Q: The target is the regulatory protein RecX from Gordonia: MRERLGKRGFTADEIDAVMARLDKHNLLDDAEFAREWVYSRGEYSRRGSVGLRHELRAKGIDEAVVAEALAQVDPEEERGRAVELVARKLSTTSADLTERSVRDSMTRRLTGMLLRRGFPSGMAVDVVREQLREHAQTG

The starting minibinder is: MNLTEEEQDLLRLFLMSVQAFKDIPDDPEMQKVALYLARPYYQKLKALNPDAAELAKAIIKQQLTPEQYERVIAAID

The two are predicted to dock like this:
């Protein structure tokens, strides 16, 4: 038996009517969503601030609202996330990093990984360079 | 259906979270984030107005593939 089908479903017209009343440009809701997105994505997924900005802007959220939400991102915490990602990748590599061409290739690959995750380019370059240097020192 | 301002806000936020889930099909980690955000908006809406929560499910059913819909429903209920 269809227990919940004693109630009629919603027609497309009924849904459209509600959607028309939900103005998609509600700034307070946009601000709340942006803030929660930045918090959860920064904590759950190791995404950088450039990527978060792109995602929120792609959702149509105004630049001023996006900038305010991103103000909660601590650059040192962001850098720490980038360091963790690179260090983890290096801990699983078997590549011979004493060979210069291998290091150069790894540098490009790790930097690209951070850029794809939305970290600022200056930070990505600096983190990868530092981590490769530290890895060579500790083996 | 007449929704209070709070109910409209919750519905809008829920729909934004589900849209985020839909927009990132190749990122399972971020899909979990989107679903994590969707759940409390849905649950609070349901507590305030169960009919509005059923409407929210009807809306996303239109927007999602059956597989995506089942994943969202499993995460929010």
């Amino acid at each position: 038996m269809r227990e919940r089908l004693g109630k009629r479903g919603f027609t497309a017209d009924e849904i459209d009517a509600v959607m028309a009343r939900l103005d998609k440009h509600n700034l307070l809701d946009d601000a709340e969503f942006a803030r929660e997105w930045v918090y959860s994505r920064g904590e759950y997924s190791r995404r950088g601030s450039v990527g978060l900005r792109h995602e929120l802007r792609a959702k149509g959220i105004d630049e001023a609202v996006v900038a305010e939400a991103l103000a909660q991102v601590d650059p040192e915490e962001e850098r720490g996330r980038a360091v963790e990602l690179v260090a983890r990748k290096l801990s699983t590599t078997s590549a011979d990093l004493t060979e210069r061409s291998v290091r150069d290739s790894m540098t490009r690959r790790l930097t690209g990984m951070l850029l794809r995750r939305g970290f600022p380019s200056g930070m990505a370059v600096d983190v990868v360079r530092e981590q490769l240097r530290e890895h060579a020192q500790t083996g | 259906m007449n929704l209070t301002e709070e109910e409209q806000d919750l519905l809008r936020l829920f729909l934004m979270s589900v849209q985020a889930f839909k927009d990132i099909p190749d990122d399972p980690e971020m899909q979990k984030v989107a679903l994590y955000l969707a759940r409390p908006y849905y649950q609070k809406l349901k507590a305030l107005n169960p009919d509005a929560a059923e409407l929210a499910k009807a809306i996303i059913k239109q927007q999602l593939t059956p597989e995506q819909y089942e994943r969202v429903i499993a995460a929010i209920d």

A: Every structure and every effect on binding described here is computed rather than measured.

Q: How does the binder mutant D9K/D23A/L55V compare with the start?

A: It is expected to be a weaker binder, so the start remains the current lead. In binder helix 1, Lys9 replaces a like-charge approach to target Asp29 with a salt bridge to target Glu32, while Ala23 gives up a marginal contact with target Lys59. In helix 3, the shorter Val55 still meets target Phe10 and Val18, but nearby binder Ala58 loses Phe10. Looser packing may outweigh the better charge match, though the edits cannot be separated.

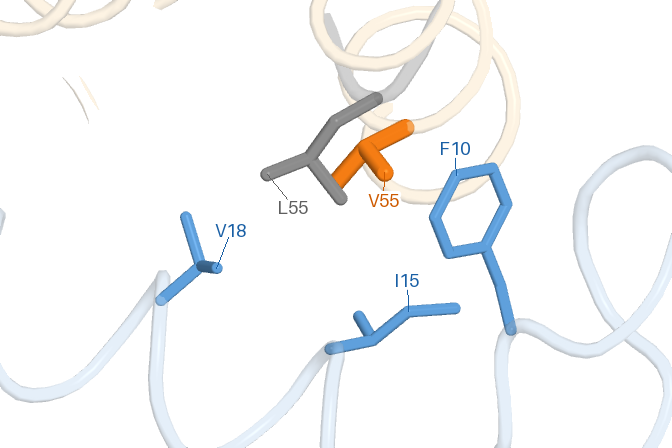
L55V beside target Phe10, Ile15 and Val18, with the old side chain gray, the new one orange and target residues blue. Dashes in these pictures mark polar contacts in a single prediction; only those that persist from model to model count as bonds in the text.

Q: What about L11F/V33Y, in helices 1 and 2?

A: The pair is predicted to be very harmful and is dropped. In the current lead, Leu11 rests against target Leu22, and Val33 sits among target Trp37, Ser40 and Tyr44. Aromatic rings may be too bulky for these spaces, but the mutant cannot be placed reliably on the target, so its contacts are unknown.

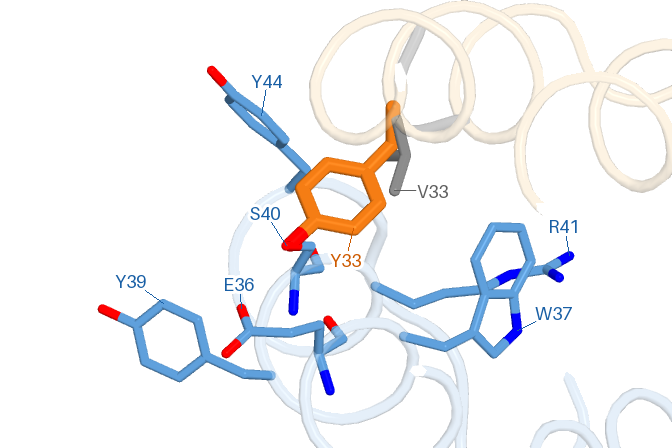
V33Y overlaid on the earlier pose, near target Trp37, Ser40 and Tyr44.

Q: And L11R/D27L?

A: A much weaker binder is expected, and neither edit is kept. Binder Arg11 puts a charge where leucine met the nonpolar target Leu22, while Leu27, in a binder loop, removes the acid that paired with target Arg47. Either mismatch could matter, and the modelled complex is too uncertain to say which.

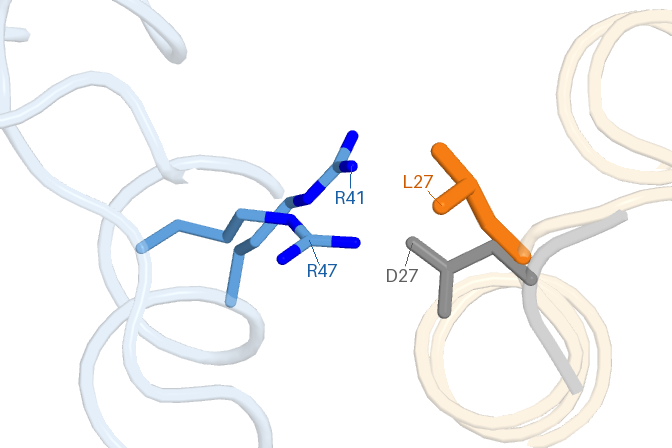
D27L superimposed on the earlier pose, with target Arg41 and Arg47.

Q: What does Y36M/P40K do in helix 2?

A: It is predicted to be helpful, and this mutant becomes the current lead. Binder Met36 keeps the contact that tyrosine made with target Tyr44. Binder Pro40 had no lasting partner, whereas Lys40 forms salt bridges with target Glu32 and Glu36. Binder Tyr41 also gains a hydrogen bond to that Glu32, although binder Met30 loses target Ser45 and Arg47. A positive charge facing this acidic patch is a plausible explanation, and removing proline may steady the helix, but neither edit is seen alone.

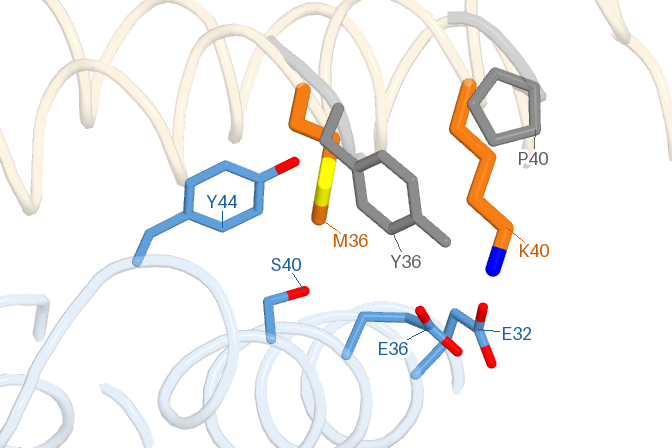
Y36M/P40K with target Glu32, Glu36, Ser40 and Tyr44.

Q: How does S17W/K32M/V33F fare on that background?

A: It is expected to be a far weaker binder, so the current lead stands. Before the edits, binder Ser17 only grazes target Phe33, binder Lys32 has no consistent partner, and binder Val33 lies against target Trp37 and Ser40. The mutant has no dependable placement. This second aromatic at position 33 suggests limited room there, although the large Trp17 could equally be responsible.

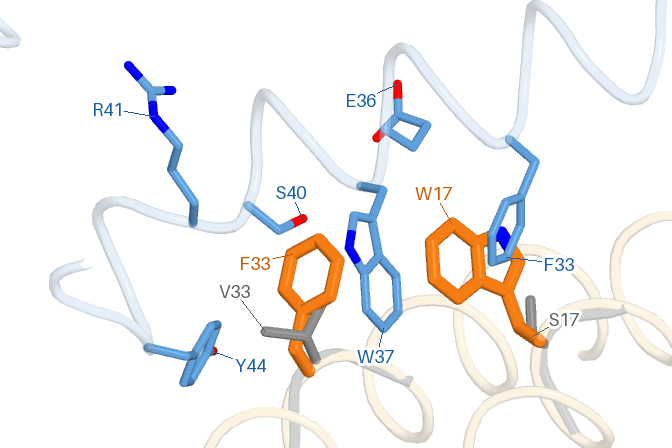
V33F and S17W overlaid on the earlier pose, near target Phe33, Trp37, Ser40 and Tyr44.

Q: What happens with A58Q alone, in helix 3?

A: It is predicted to be harmless, but brings no clear gain and is not carried forward. Like alanine, binder Gln58 touches target Phe10. It also reaches target Gly9 and hydrogen bonds to the backbone of target Arg8 and Phe10. The added contacts do not explain the unchanged outcome; perhaps these bonds merely replace ones made with water.

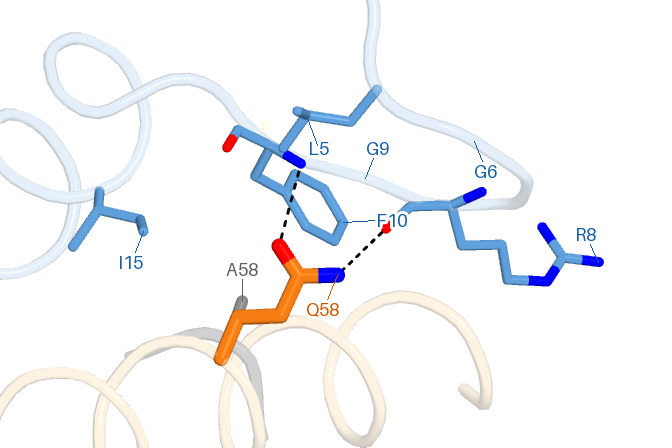
A58Q beside target Arg8, Gly9 and Phe10.

Q: And L13F/A34S?

A: This mutant is predicted to be very harmful to binding and is set aside. Leu13, in binder helix 1, fits against target Asp29, Glu32 and Phe33, while Ala34, in helix 2, touches target Trp37. Phenylalanine may crowd the first site, and a serine hydroxyl may suit the aromatic surface poorly. With no trustworthy model of the new complex, both remain inferences.

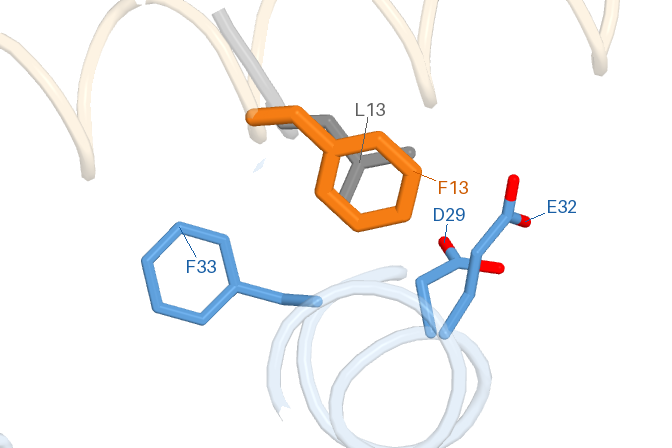
L13F with target Asp29, Glu32 and Phe33.

Q: What is the effect of D9N/I24Y?

A: Binding is expected to be about the same, and the current lead is retained. Binder Asn9 stays against target Asp29 without the repelling charge. In the binder loop, Ile24 touched target Trp37, whereas Tyr24 only brushes target Glu55 and Lys59. A gain and a loss may cancel, or both edits may matter little.

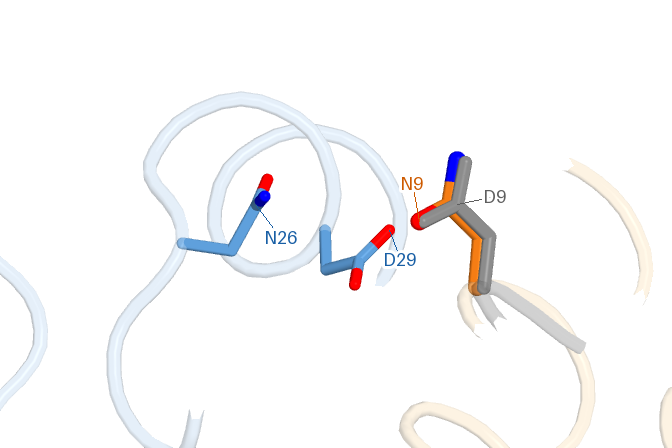
D9N near target Asn26 and Asp29.

Q: How about K32R/I59P/Q62R?

A: The prediction is a much weaker binder with no well-defined position on the target, so these edits are discarded. Binder Lys32 has no stable contact to lose. In helix 3, however, Ile59 covers target Ile15 and Met19, and binder Gln62 also meets that Ile15. Proline is a natural suspect, since it shrinks a hydrophobic side chain and disrupts helical hydrogen bonding, but the arginines may contribute.

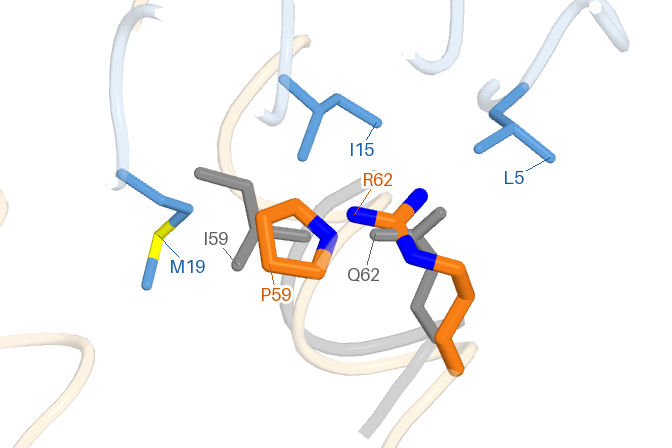
Q62R and I59P superimposed on the earlier pose, with target Leu5, Ile15 and Met19.

Q: What does the single edit R12V do in helix 1?

A: It is predicted to be severely harmful and is not kept. Binder Arg12 forms a salt bridge with target Asp29, lies along target Asn26 and hydrogen bonds to the backbone of target Leu22. Valine has neither the reach nor the charged, hydrogen-bonding tip for this. The mutant's contacts are unresolved, but here the loss can be assigned to one position.

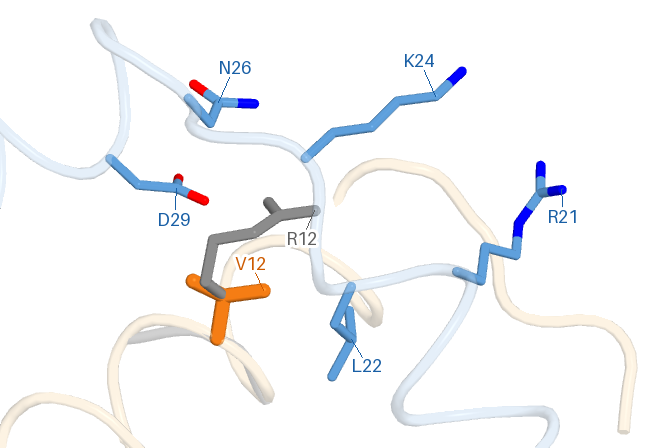
R12V overlaid on the earlier pose, near target Leu22, Asn26 and Asp29.

Q: And A20M, further along that helix?

A: A stronger binder is expected, making this the current lead. Binder Ala20 touched only target Trp37, while Met20 also reaches target Phe33, Glu55, Leu56 and Lys59. The long, flexible side chain probably fills space that alanine left open. Binder Gln19 now meets target Lys59 too, and binder Asp23 forms a salt bridge with it, although binder Asp27 comes close to the like-charged target Glu55.

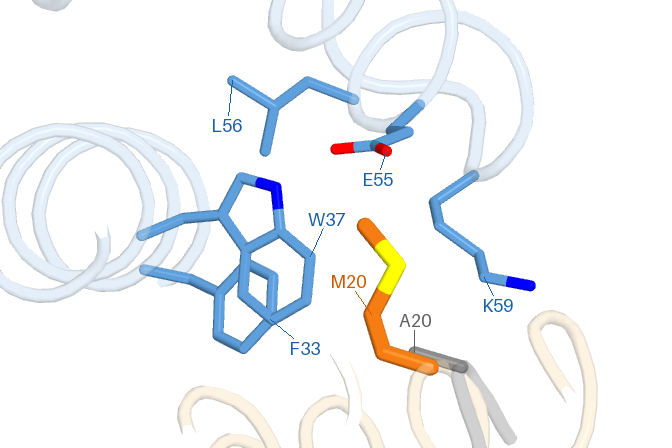
A20M among target Phe33, Trp37, Glu55, Leu56 and Lys59.

Q: What about L3G, in the binder's opening loop?

A: It is predicted to be harmful, so leucine stays. Binder Leu3 only skims target Val18, and Gly3 has no steady partner. Other losses appear elsewhere: binder Met1 leaves target Phe10, binder Arg12 loses its hydrogen bond to target Leu22, and binder Gln19 leaves target Lys59. Binder Asp27 does gain a salt bridge to target Arg41. Leucine may help organize this end of the binder, which flexible glycine would loosen.

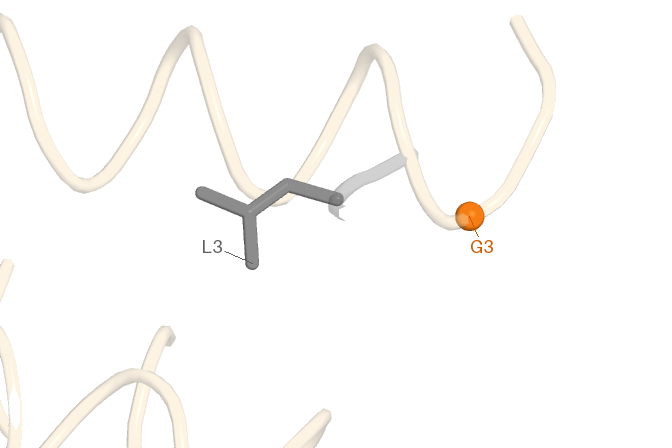
L3G with the old binder laid onto the new pose and no target residue close enough to draw.

Q: How does M20A/I24D/M30A compare?

A: The combination is predicted to be helpful and becomes the current lead. Binder position 20 returns to alanine and touches only target Trp37. Binder Asp24 trades isoleucine's contact with that tryptophan for a salt bridge to target Lys59. In helix 2, Ala30 keeps target Trp37 but gives up methionine's contacts with target Arg41, Ser45 and Arg47, while binder Asp27 switches its salt bridge from Arg47 to Arg41. Since Met20 was favorable on its own, the gain plausibly comes from Asp24, Ala30 or the way the edits fit together.

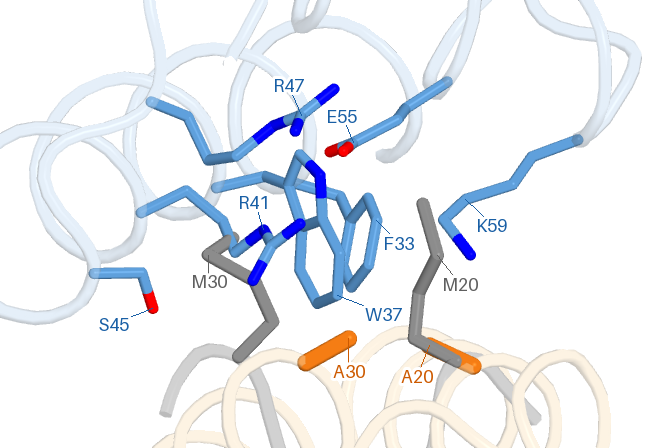
M20A and M30A with target residues including Phe33, Trp37, Arg41 and Lys59.

Q: And L13V/S17D, both in helix 1?

A: This is expected to be a far weaker binder, and the current lead is unchanged. Valine may fall short of target Asp29, Glu32 and Phe33, which binder Leu13 reaches. Binder Asp17 introduces a charge where serine lightly touched that phenylalanine, near an acidic stretch of the target. Both substitutions also tend to destabilize helices, but there is no reliable bound arrangement to confirm any of this.

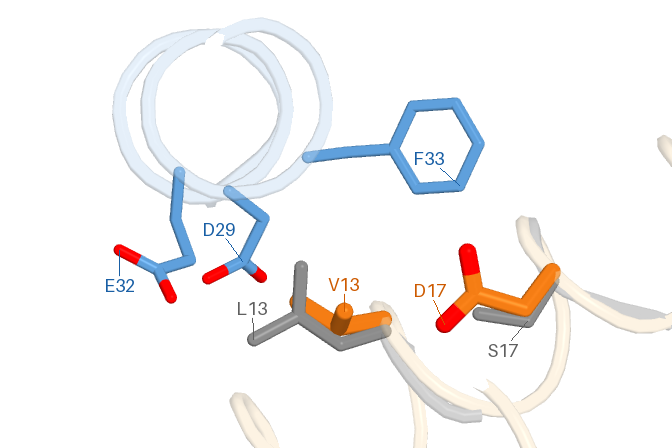
L13V/S17D overlaid on the earlier pose, with target Asp29, Glu32 and Phe33.

Q: What does E29D do in helix 2?

A: It is predicted to be harmless, with no real advantage, so glutamate stays. Binder Glu29 touches target Ser45 and forms a salt bridge with target Arg117. The shorter aspartate loses that bridge and makes only glancing contact with target Arg41 and Ser45, while binder Leu37 gains target Phe33. The bridge may contribute little, or the new contact may compensate.

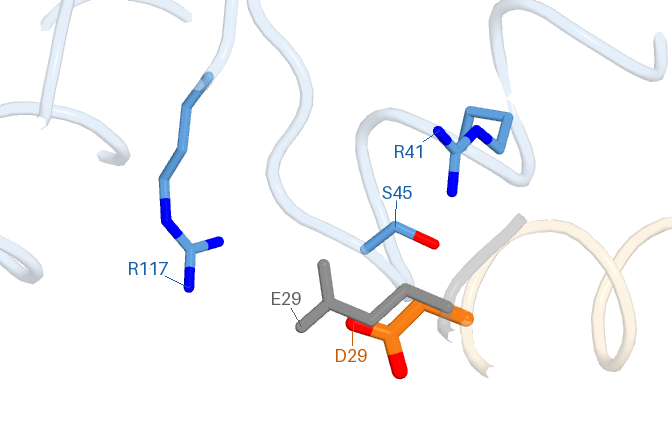
E29D near target Arg41, Ser45 and Arg117.

Q: What about R12V/E29Q/M36R?

A: These edits are predicted to be very harmful together and are not adopted. They remove binder Arg12's salt bridge to target Asp29, neutralize the binder acid facing target Arg117, and put a charge where binder Met36 meets target Tyr44. The new contacts cannot be modelled with confidence. R12V was very damaging alone and could account for this, leaving the other edits unjudged.

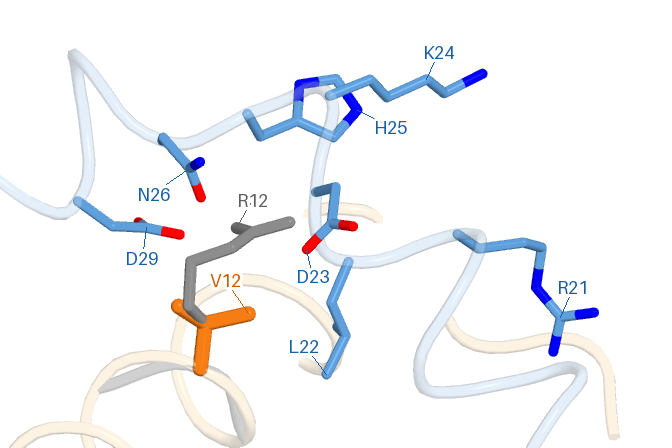
R12V superimposed on the earlier pose, beside target Leu22, Asn26 and Asp29.

Q: Which design ranks best overall?

A: The one carrying I24D/M30A/Y36M/P40K relative to the start. It is expected to be a much stronger binder than the starting design, and its interface is confidently predicted. Its sequence is: MNLTEEEQDLLRLFLMSVQAFKDDPDDPEAQKVALMLARKYYQKLKALNPDAAELAKAIIKQQLTPEQYERVIAAID

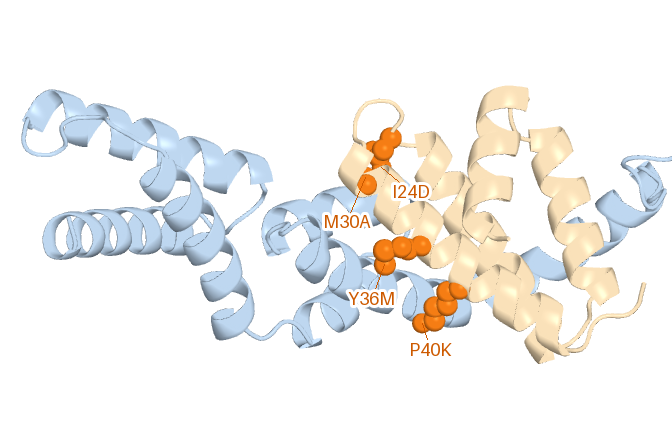
The whole final complex, with the target pale blue, the binder pale orange and side chains that differ from the start as orange spheres.

Q: So what does this target want from a binder?

A: The predictions favor closely fitted nonpolar side chains bordered by complementary charges. In binder helix 1, the clearest requirement is Arg12, facing target Asp29. Leucines at 11 and 13 appear suited to target Leu22 and Phe33, although they change only alongside other edits. Binder Ala20, Ala30, Val33, Ala34 and Leu37 surround target Trp37, with methionine also favorable at 20 in one background. In helix 3, Leu55 and Ile59 cover target Phe10, Ile15, Val18 and Met19.

The best-ranked combination adds binder Lys40 opposite target Glu36, keeps Met36 against target Tyr44, and directs acids at binder positions 23 and 24 toward target Lys59 and at 27 toward target Arg41.

The predictions argue against valine at binder position 12 and glycine at 3. Less directly, they disfavor aromatics at 33, proline at 59 and resizing Leu13. Extra contacts alone, as with binder Gln58, do not ensure stronger predicted binding.